# Side-chain replacements in a minibinder against an RHS repeat protein

Target, an RHS repeat protein from Enterobacteriaceae (possibly a single domain): MVNAHGITWKYDVNGRLVEKLVDKGGYRPLQWRYRWDIRSQLTGIETPDGERWEYRSDPYGRRISKRCTSHAKPGMDFHWNGDQLTDEIPVGSDGKPDDENAIR

Starting minibinder, 90 residues: GKYFYNFFKFLLPGESVKDIFEIGVIFEDEYEELMEIIEKILFDKKNRKKYIKKFKKYLYIFLKNLSDLLKKLGKKKAKKNVDKYIKLLN

Predicted complex (target, then binder):
Amino acid sequence: MVNAHGITWKYDVNGRLVEKLVDKGGYRPLQWRYRWDIRSQLTGIETPDGERWEYRSDPYGRRISKRCTSHAKPGMDFHWNGDQLTDEIPVGSDGKPDDENAIR
Amino acid sequence: GKYFYNFFKFLLPGESVKDIFEIGVIFEDEYEELMEIIEKILFDKKNRKKYIKKFKKYLYIFLKNLSDLLKKLGKKKAKKNVDKYIKLLN
Repeated sequence: MVNAHGITWKYDVNGRLVEKLVDKGGYRPLQWRYRWDIRSQLTGIETPDGERWEYRSDPYGRRISKRCTSHAKPGMDFHWNGDQLTDEIPVGSDGKPDDENAIR
Repeated sequence: GKYFYNFFKFLLPGESVKDIFEIGVIFEDEYEELMEIIEKILFDKKNRKKYIKKFKKYLYIFLKNLSDLLKKLGKKKAKKNVDKYIKLLN
């Protein structure tokens, strides 16, 4: 857990967050790195464990999916009705949605 | 999921969907840890009081760090709302 200490933030020249550091006392700090597209929408993260996650958003900036590209971990699809998030559908590491929540 | 977005939407009234979700990703690990503690509160009757105390501590630290980020992003209105909940936990 990364909530025992303060967080150090690093920003690019455009003011977008590119790094989060959490120092857990004495060893290397835990590092998250963030990537953004030219419209300032978040497109990716790298976690301290080396996991890489990629995000897709619709033209309105609403998150529609996330996927782990570095490890066999389940992803998520996000369904919207207007500005309301109606569903989060877990997607198995095989790329198939969770049967219980597969609603179009 | 729906709880994830709605949790951050609740904390960040007036922020855009884009900003709510981006801030949510930045704090996703902390959110998931809070949700794990809630699960233990609900299902581990023997240790429930211990987990409630842990939840309050972790929530306080989470809100303080969120408030710090909101300050650095210049989101003064959202920061005031978060700070209100920090005060309620003391």

The site comprises strands and loops that mix aromatic, aliphatic and charged side chains. Binder helix 2 stretches from target W80 and R62, past L42, to W9 and W32. Helix 1 lies near target W80 and E88, and helix 3 near target I7, W9 and Y11. All structures and outcomes here are computed, and none is measured.

## I61E

Binder I61, in helix 3, has no stable contact with the target. Glutamate is predicted to be tolerated. It finds no partner either, which probably explains the indifference, and the starting sequence remains the working design.

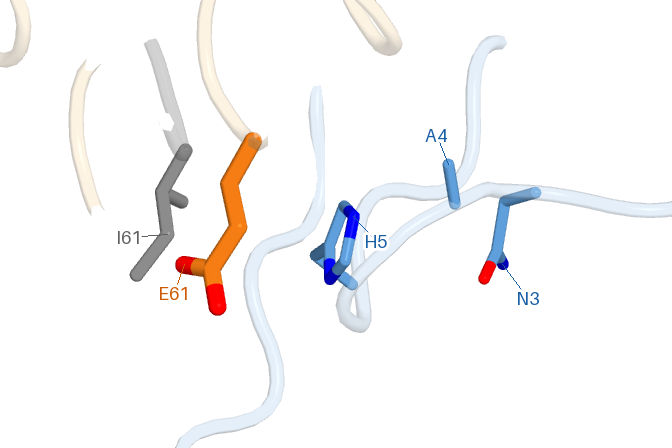
I61E near target N3, A4 and H5, with the old side chain gray, the new one orange and target residues blue. Only one of the repeated predictions is pictured each time, with dashes for its possible hydrogen bonds; the text goes by what most predictions agree on, which may be fewer bonds.

## Y58D/L69I

Both replacements fall in helix 3, where L69 rests on target W9 and binder Y58 makes no lasting target contact. Predicted affinity falls, and neither is kept. The candidate cannot be placed reliably, so contacts offer no explanation, although both new residues are less suited to a helix.

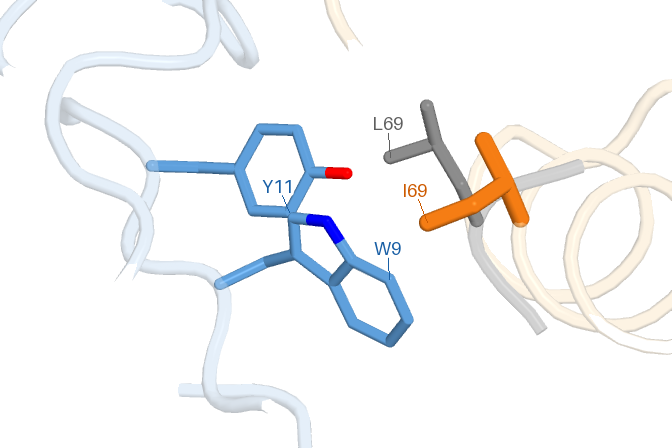
L69I beside target W9 and Y11.

## G1S/F21Q

Binder G1 grazes target L85 and E88, while F21 in helix 2 lies against target R63, F78 and W80. The predicted gain is large, and this candidate becomes the working design.

Binder Q21 stays against target R63 and W80 and hydrogen-bonds to the R63 backbone, while the backbone of binder S1 bonds to target E88. Binder K9 also gains a bond to the target D83 backbone, and binder K64 meets target H5. Glutamine plausibly satisfies a backbone group that phenylalanine cannot, though the two replacements share the credit.

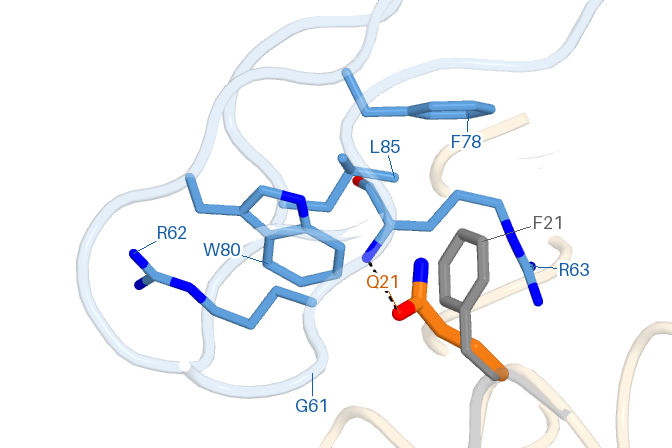
F21Q among target G61, R62, R63, F78, W80 and L85.

## K18S/Q21F

Binder K18 hydrogen-bonds to the backbone of target S40 and lies along Q41 and G61; binder Q21 bonds to the target R63 backbone. This candidate is expected to be a weaker binder and is dropped. Both bonds disappear, as does that from binder K9 to target D83. Serine is probably too short to reach, and phenylalanine has no polar group to offer.

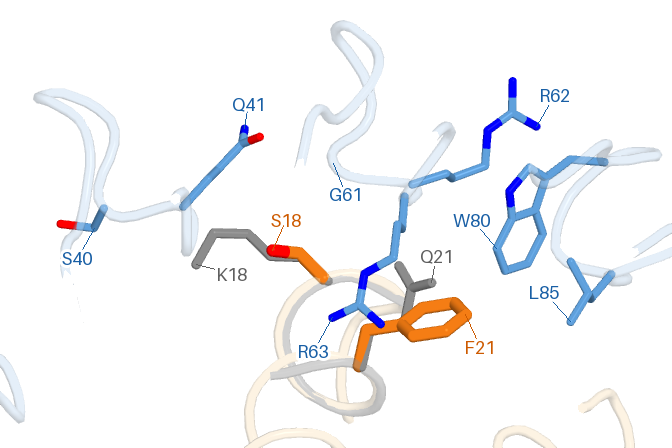
K18S/Q21F with target S40, Q41, G61, R63 and W80.

## V17W/E22R

In helix 2, V17 nestles among target R62, W80 and D83, and binder E22 touches target W36 and L42, bonding to the latter's backbone. The pair is predicted to be severely damaging and is discarded. No dependable binding geometry emerges, so crowding by tryptophan and the reversal of charge are only possible causes.

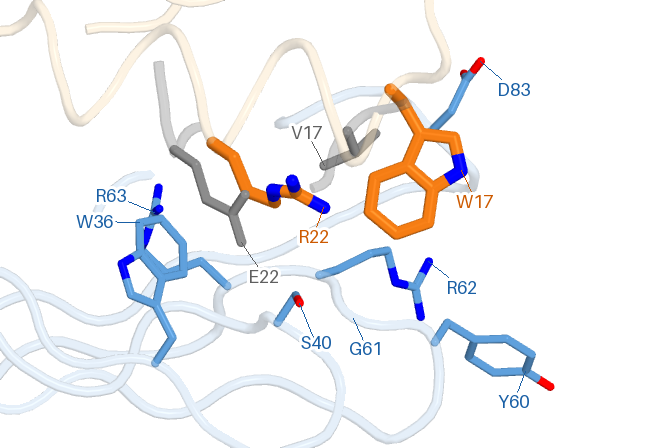
V17W/E22R near target W36, S40, R62 and D83.

## V17P

Proline alone now replaces the binder valine that touches target R62, W80 and D83. The result is a predicted loss, so valine stays. Proline reaches the same residues, suggesting that the cost lies elsewhere, perhaps in the constraint its ring puts on helix 2.

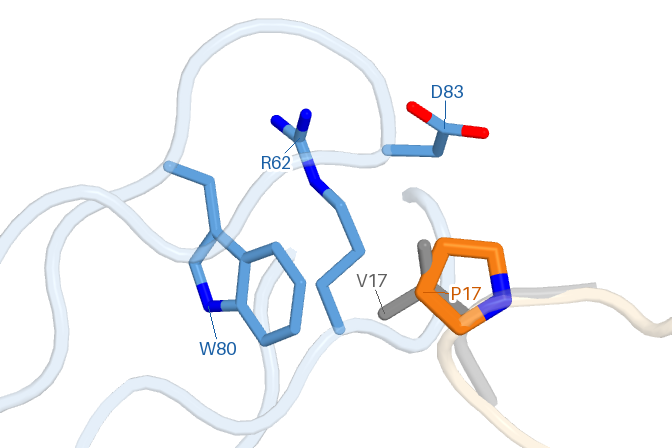
V17P against target R62, W80 and D83.

## K64T

Binder K64, in helix 3, leans on target H5. Predicted affinity is essentially unchanged, and the working design keeps lysine. Threonine loses the contact while binder I61 picks up target V2, so the H5 contact may be either minor or compensated.

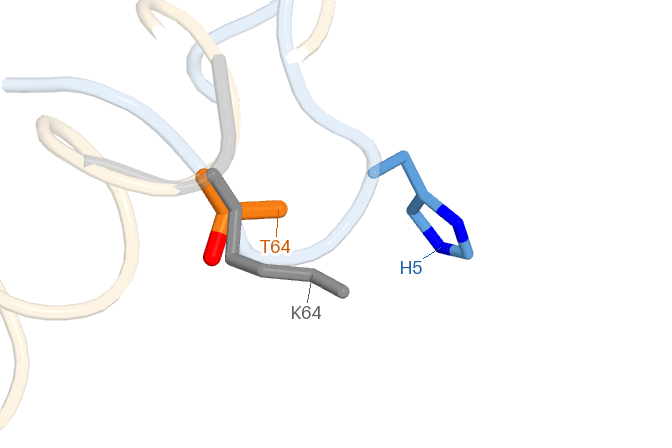
K64T beside target H5.

## S1L/N65M

Binder S1 bonds through its backbone to target E88; binder N65 touches target H5 and I7 and bonds to the H5 backbone. Replacing both is predicted to be damaging, and the candidate is set aside. Binder L1 has no settled contact, M65 retains only target I7, and binder K9 loses its bond to target D83. The missing hydrogen bonds likely outweigh a new contact between binder Q21 and target R62.

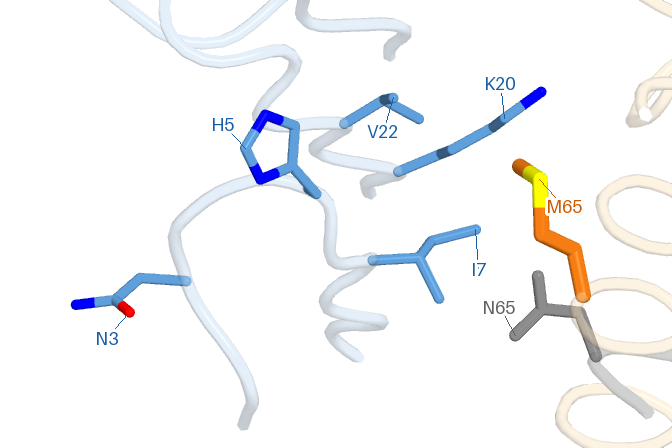
N65M with target H5, I7 and their neighbours.

## V17P/K18Q

Binder V17 sits against target R62, W80 and D83, next to binder K18 and its bond to target S40. Predicted affinity drops, leaving the working design as it was. Packing at both positions persists, but the S40 bond is gone and binder K9 disengages from target D83. Since proline is unfavorable by itself, glutamine's share is uncertain.

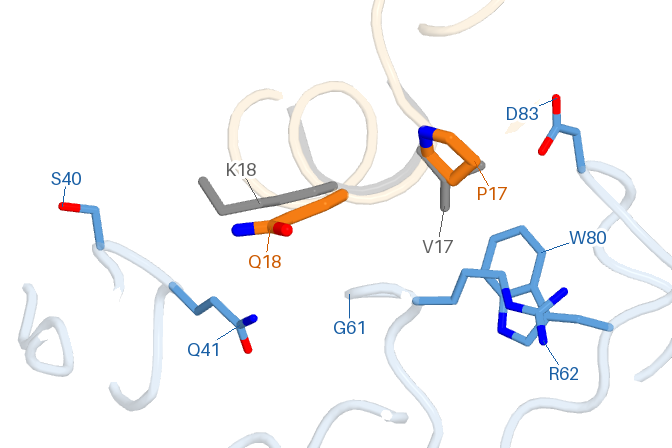
V17P/K18Q with target S40, Q41, G61, R62, W80 and D83.

## V25I/D29E

Further along helix 2, V25 contacts target L42, I45 and Y55, and binder D29 lies on target W32. These replacements are predicted to be advantageous, and both enter the working design.

Binder I25 touches target L42, Y55 and R63, while E29 stays on target W32. Binder Q21 trades target W80 for R62 and a bond to the G61 backbone, and binder E22 loses its bond to target L42. The slightly larger side chains may fill the interface better without changing its chemistry, but their effects cannot be separated.

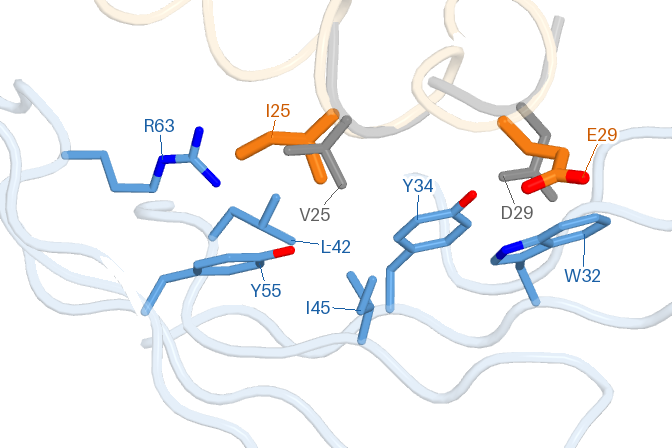
V25I/D29E among target W32, L42, I45, Y55 and R63.

## K72G

Binder K72, in helix 3, lies across target W9 and Y11. With glycine, predicted affinity rises, and the replacement is carried forward. Glycine only brushes target Y11, but binder L69 now reaches target Y11 and L17, and binder L73 also meets Y11. Removing the lysine seems to let these leucines settle onto the hydrophobic surface. That apparently offsets losing binder D68's hydrogen bond to target W9 and binder Y5's contact with target L85.

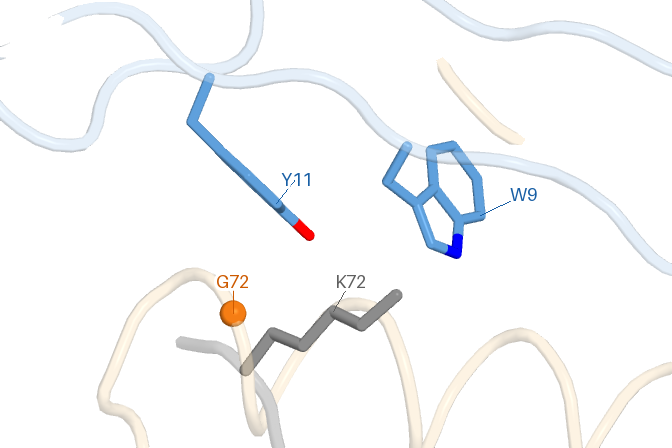
K72G beside target W9 and Y11.

## V17I

Isoleucine adds one carbon to binder V17, which contacts target R62, W80 and D83. The change is predicted to be neutral and is not adopted. Those contacts persist, although binder Y5 loses its bond to the target D83 backbone. The site appears to accept a similar branched residue without rewarding it.

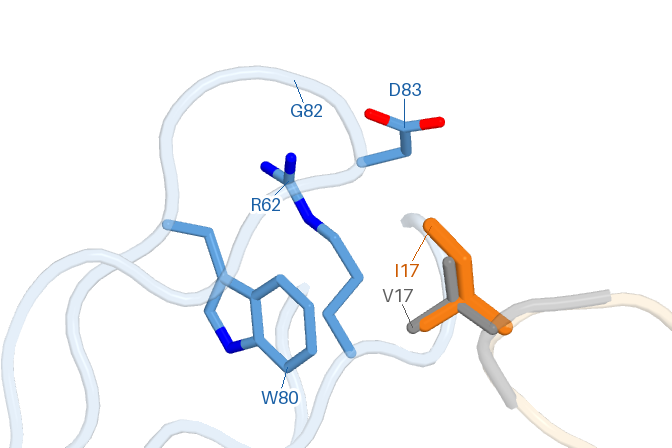
V17I against target R62, W80, G82 and D83.

## V17K/E22R

Positive charges replace binder V17, beside target R62, W80 and D83, and binder E22, beside target W36 and L42. A weaker binder is expected, and the working design stands. Binder K17 forms a salt bridge with target D83 but leaves R62 and W80, while binder R22 keeps only target W36. Binder Y5 and K9 also lose their links to target D83. New polar contacts, including binder E28 with target R63, seemingly cannot repay these losses.

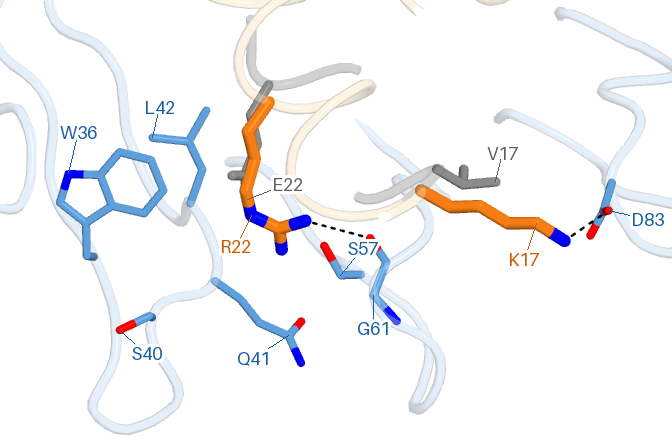
V17K/E22R with target W36, L42, G61 and D83.

## I26E

Binder I26 fits among target W9, L17 and Y34, and its backbone bonds to target K20. Predicted affinity falls sharply, so isoleucine is retained. Glutamate preserves the backbone bond and the contact with target L17 but loses the aromatic partners. Putting a carboxylate in this hydrophobic patch probably costs both packing and hydration.

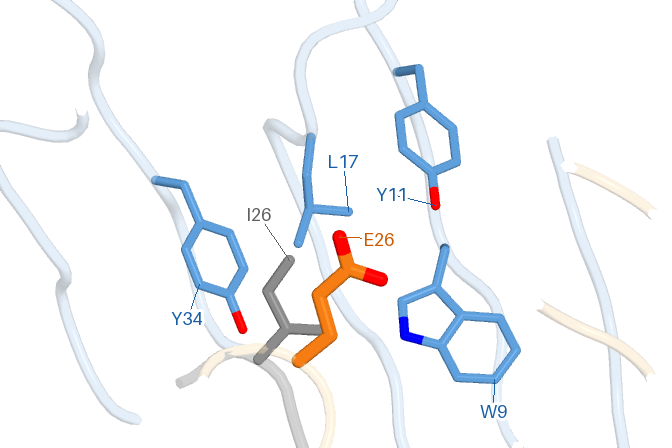
I26E among target W9, Y11, L17 and Y34.

## K18T/L69F

Binder K18 engages target S40, Q41 and G61, while binder L69 covers target W9, Y11 and L17. The predicted loss is large, and the pair is rejected. Binder T18 bonds to the target G61 backbone instead of S40, and binder Q21 loses its own bond to G61. Neither binder F69 nor L73 holds target Y11. Rearranged hydrogen bonds, an ill-fitting ring or both could be responsible.

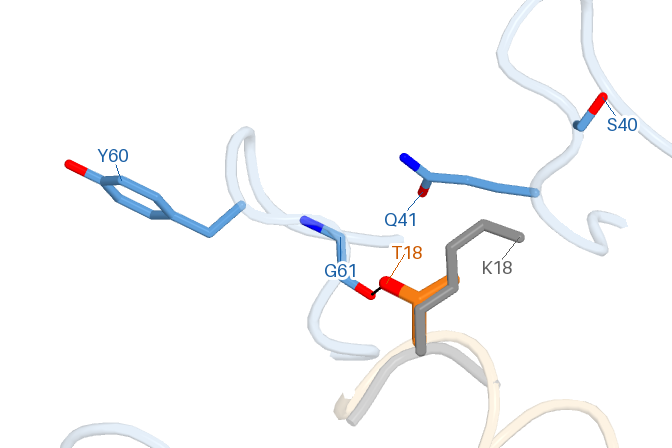
K18T near target S40, Q41, Y60 and G61.

## S1R/D68L

Binder S1 makes its backbone bond to target E88, and binder D68 only skims target W9 and Y11. The combination is predicted to be damaging and is not kept. The binder adopts a different pose, with R1 disengaged and L68 in glancing contact with target Y11, G15, L17 and W36. This shift makes the loss hard to assign to either replacement.

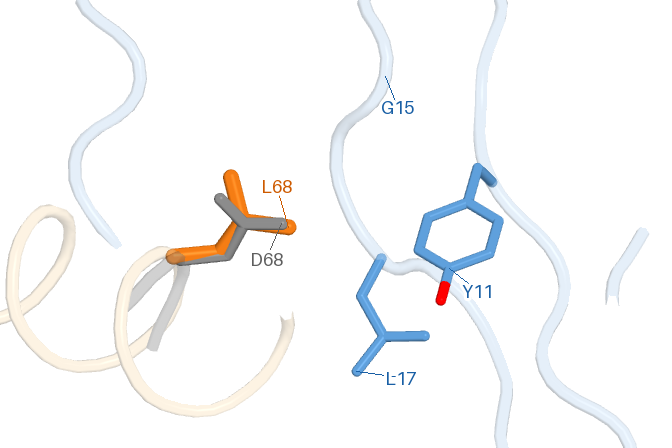
D68L near target Y11, G15 and L17, with the old binder laid onto the new pose.

## The final design and what the target favors

The best design overall carries G1S/F21Q/V25I/D29E/K72G. Its interface is modelled with confidence, and it is expected to be a much stronger binder than the start.

Final sequence: SKYFYNFFKFLLPGESVKDIQEIGIIFEEEYEELMEIIEKILFDKKNRKKYIKKFKKYLYIFLKNLSDLLKGLGKKKAKKNVDKYIKLLN

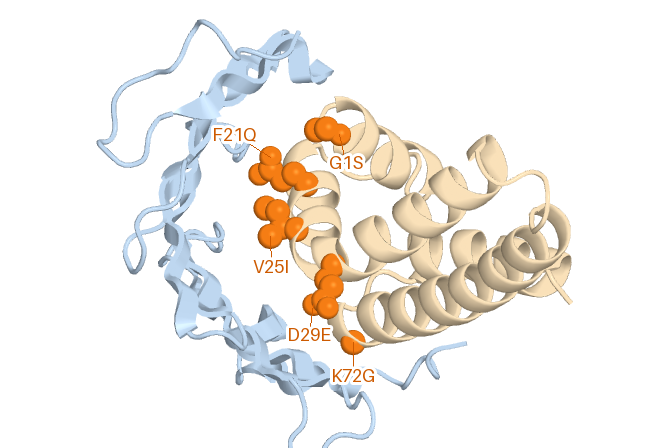
The final complex, with the target pale blue, the binder pale orange and side chains that differ from the start as orange spheres.

The predictions favor aliphatic side chains against the target's hydrophobic surfaces. The clearest case is binder I26, on target W9, L17 and Y34. Binder position 17 suits valine or isoleucine beside target W80, and binder I25, on target L42 and Y55, is favored together with binder E29. In helix 3, glycine at 72 appears to give L69 and L73 access to target Y11.

Along the target's loops, the favored designs use polar side chains long enough to reach the backbone: binder K18 for target S40, and binder Q21 for target G61 and R63. They also keep binder S1 and N65, although all these polar preferences rest on paired replacements. Binder positions 61 and 64 tolerate the polar residues tried.

The predictions argue against glutamate at binder position 26 and proline at 17. Less certainly, because they come in pairs, they disfavor a bulky or charged residue at 17 with arginine at 22, shorter side chains at 18, and isoleucine or phenylalanine at 69.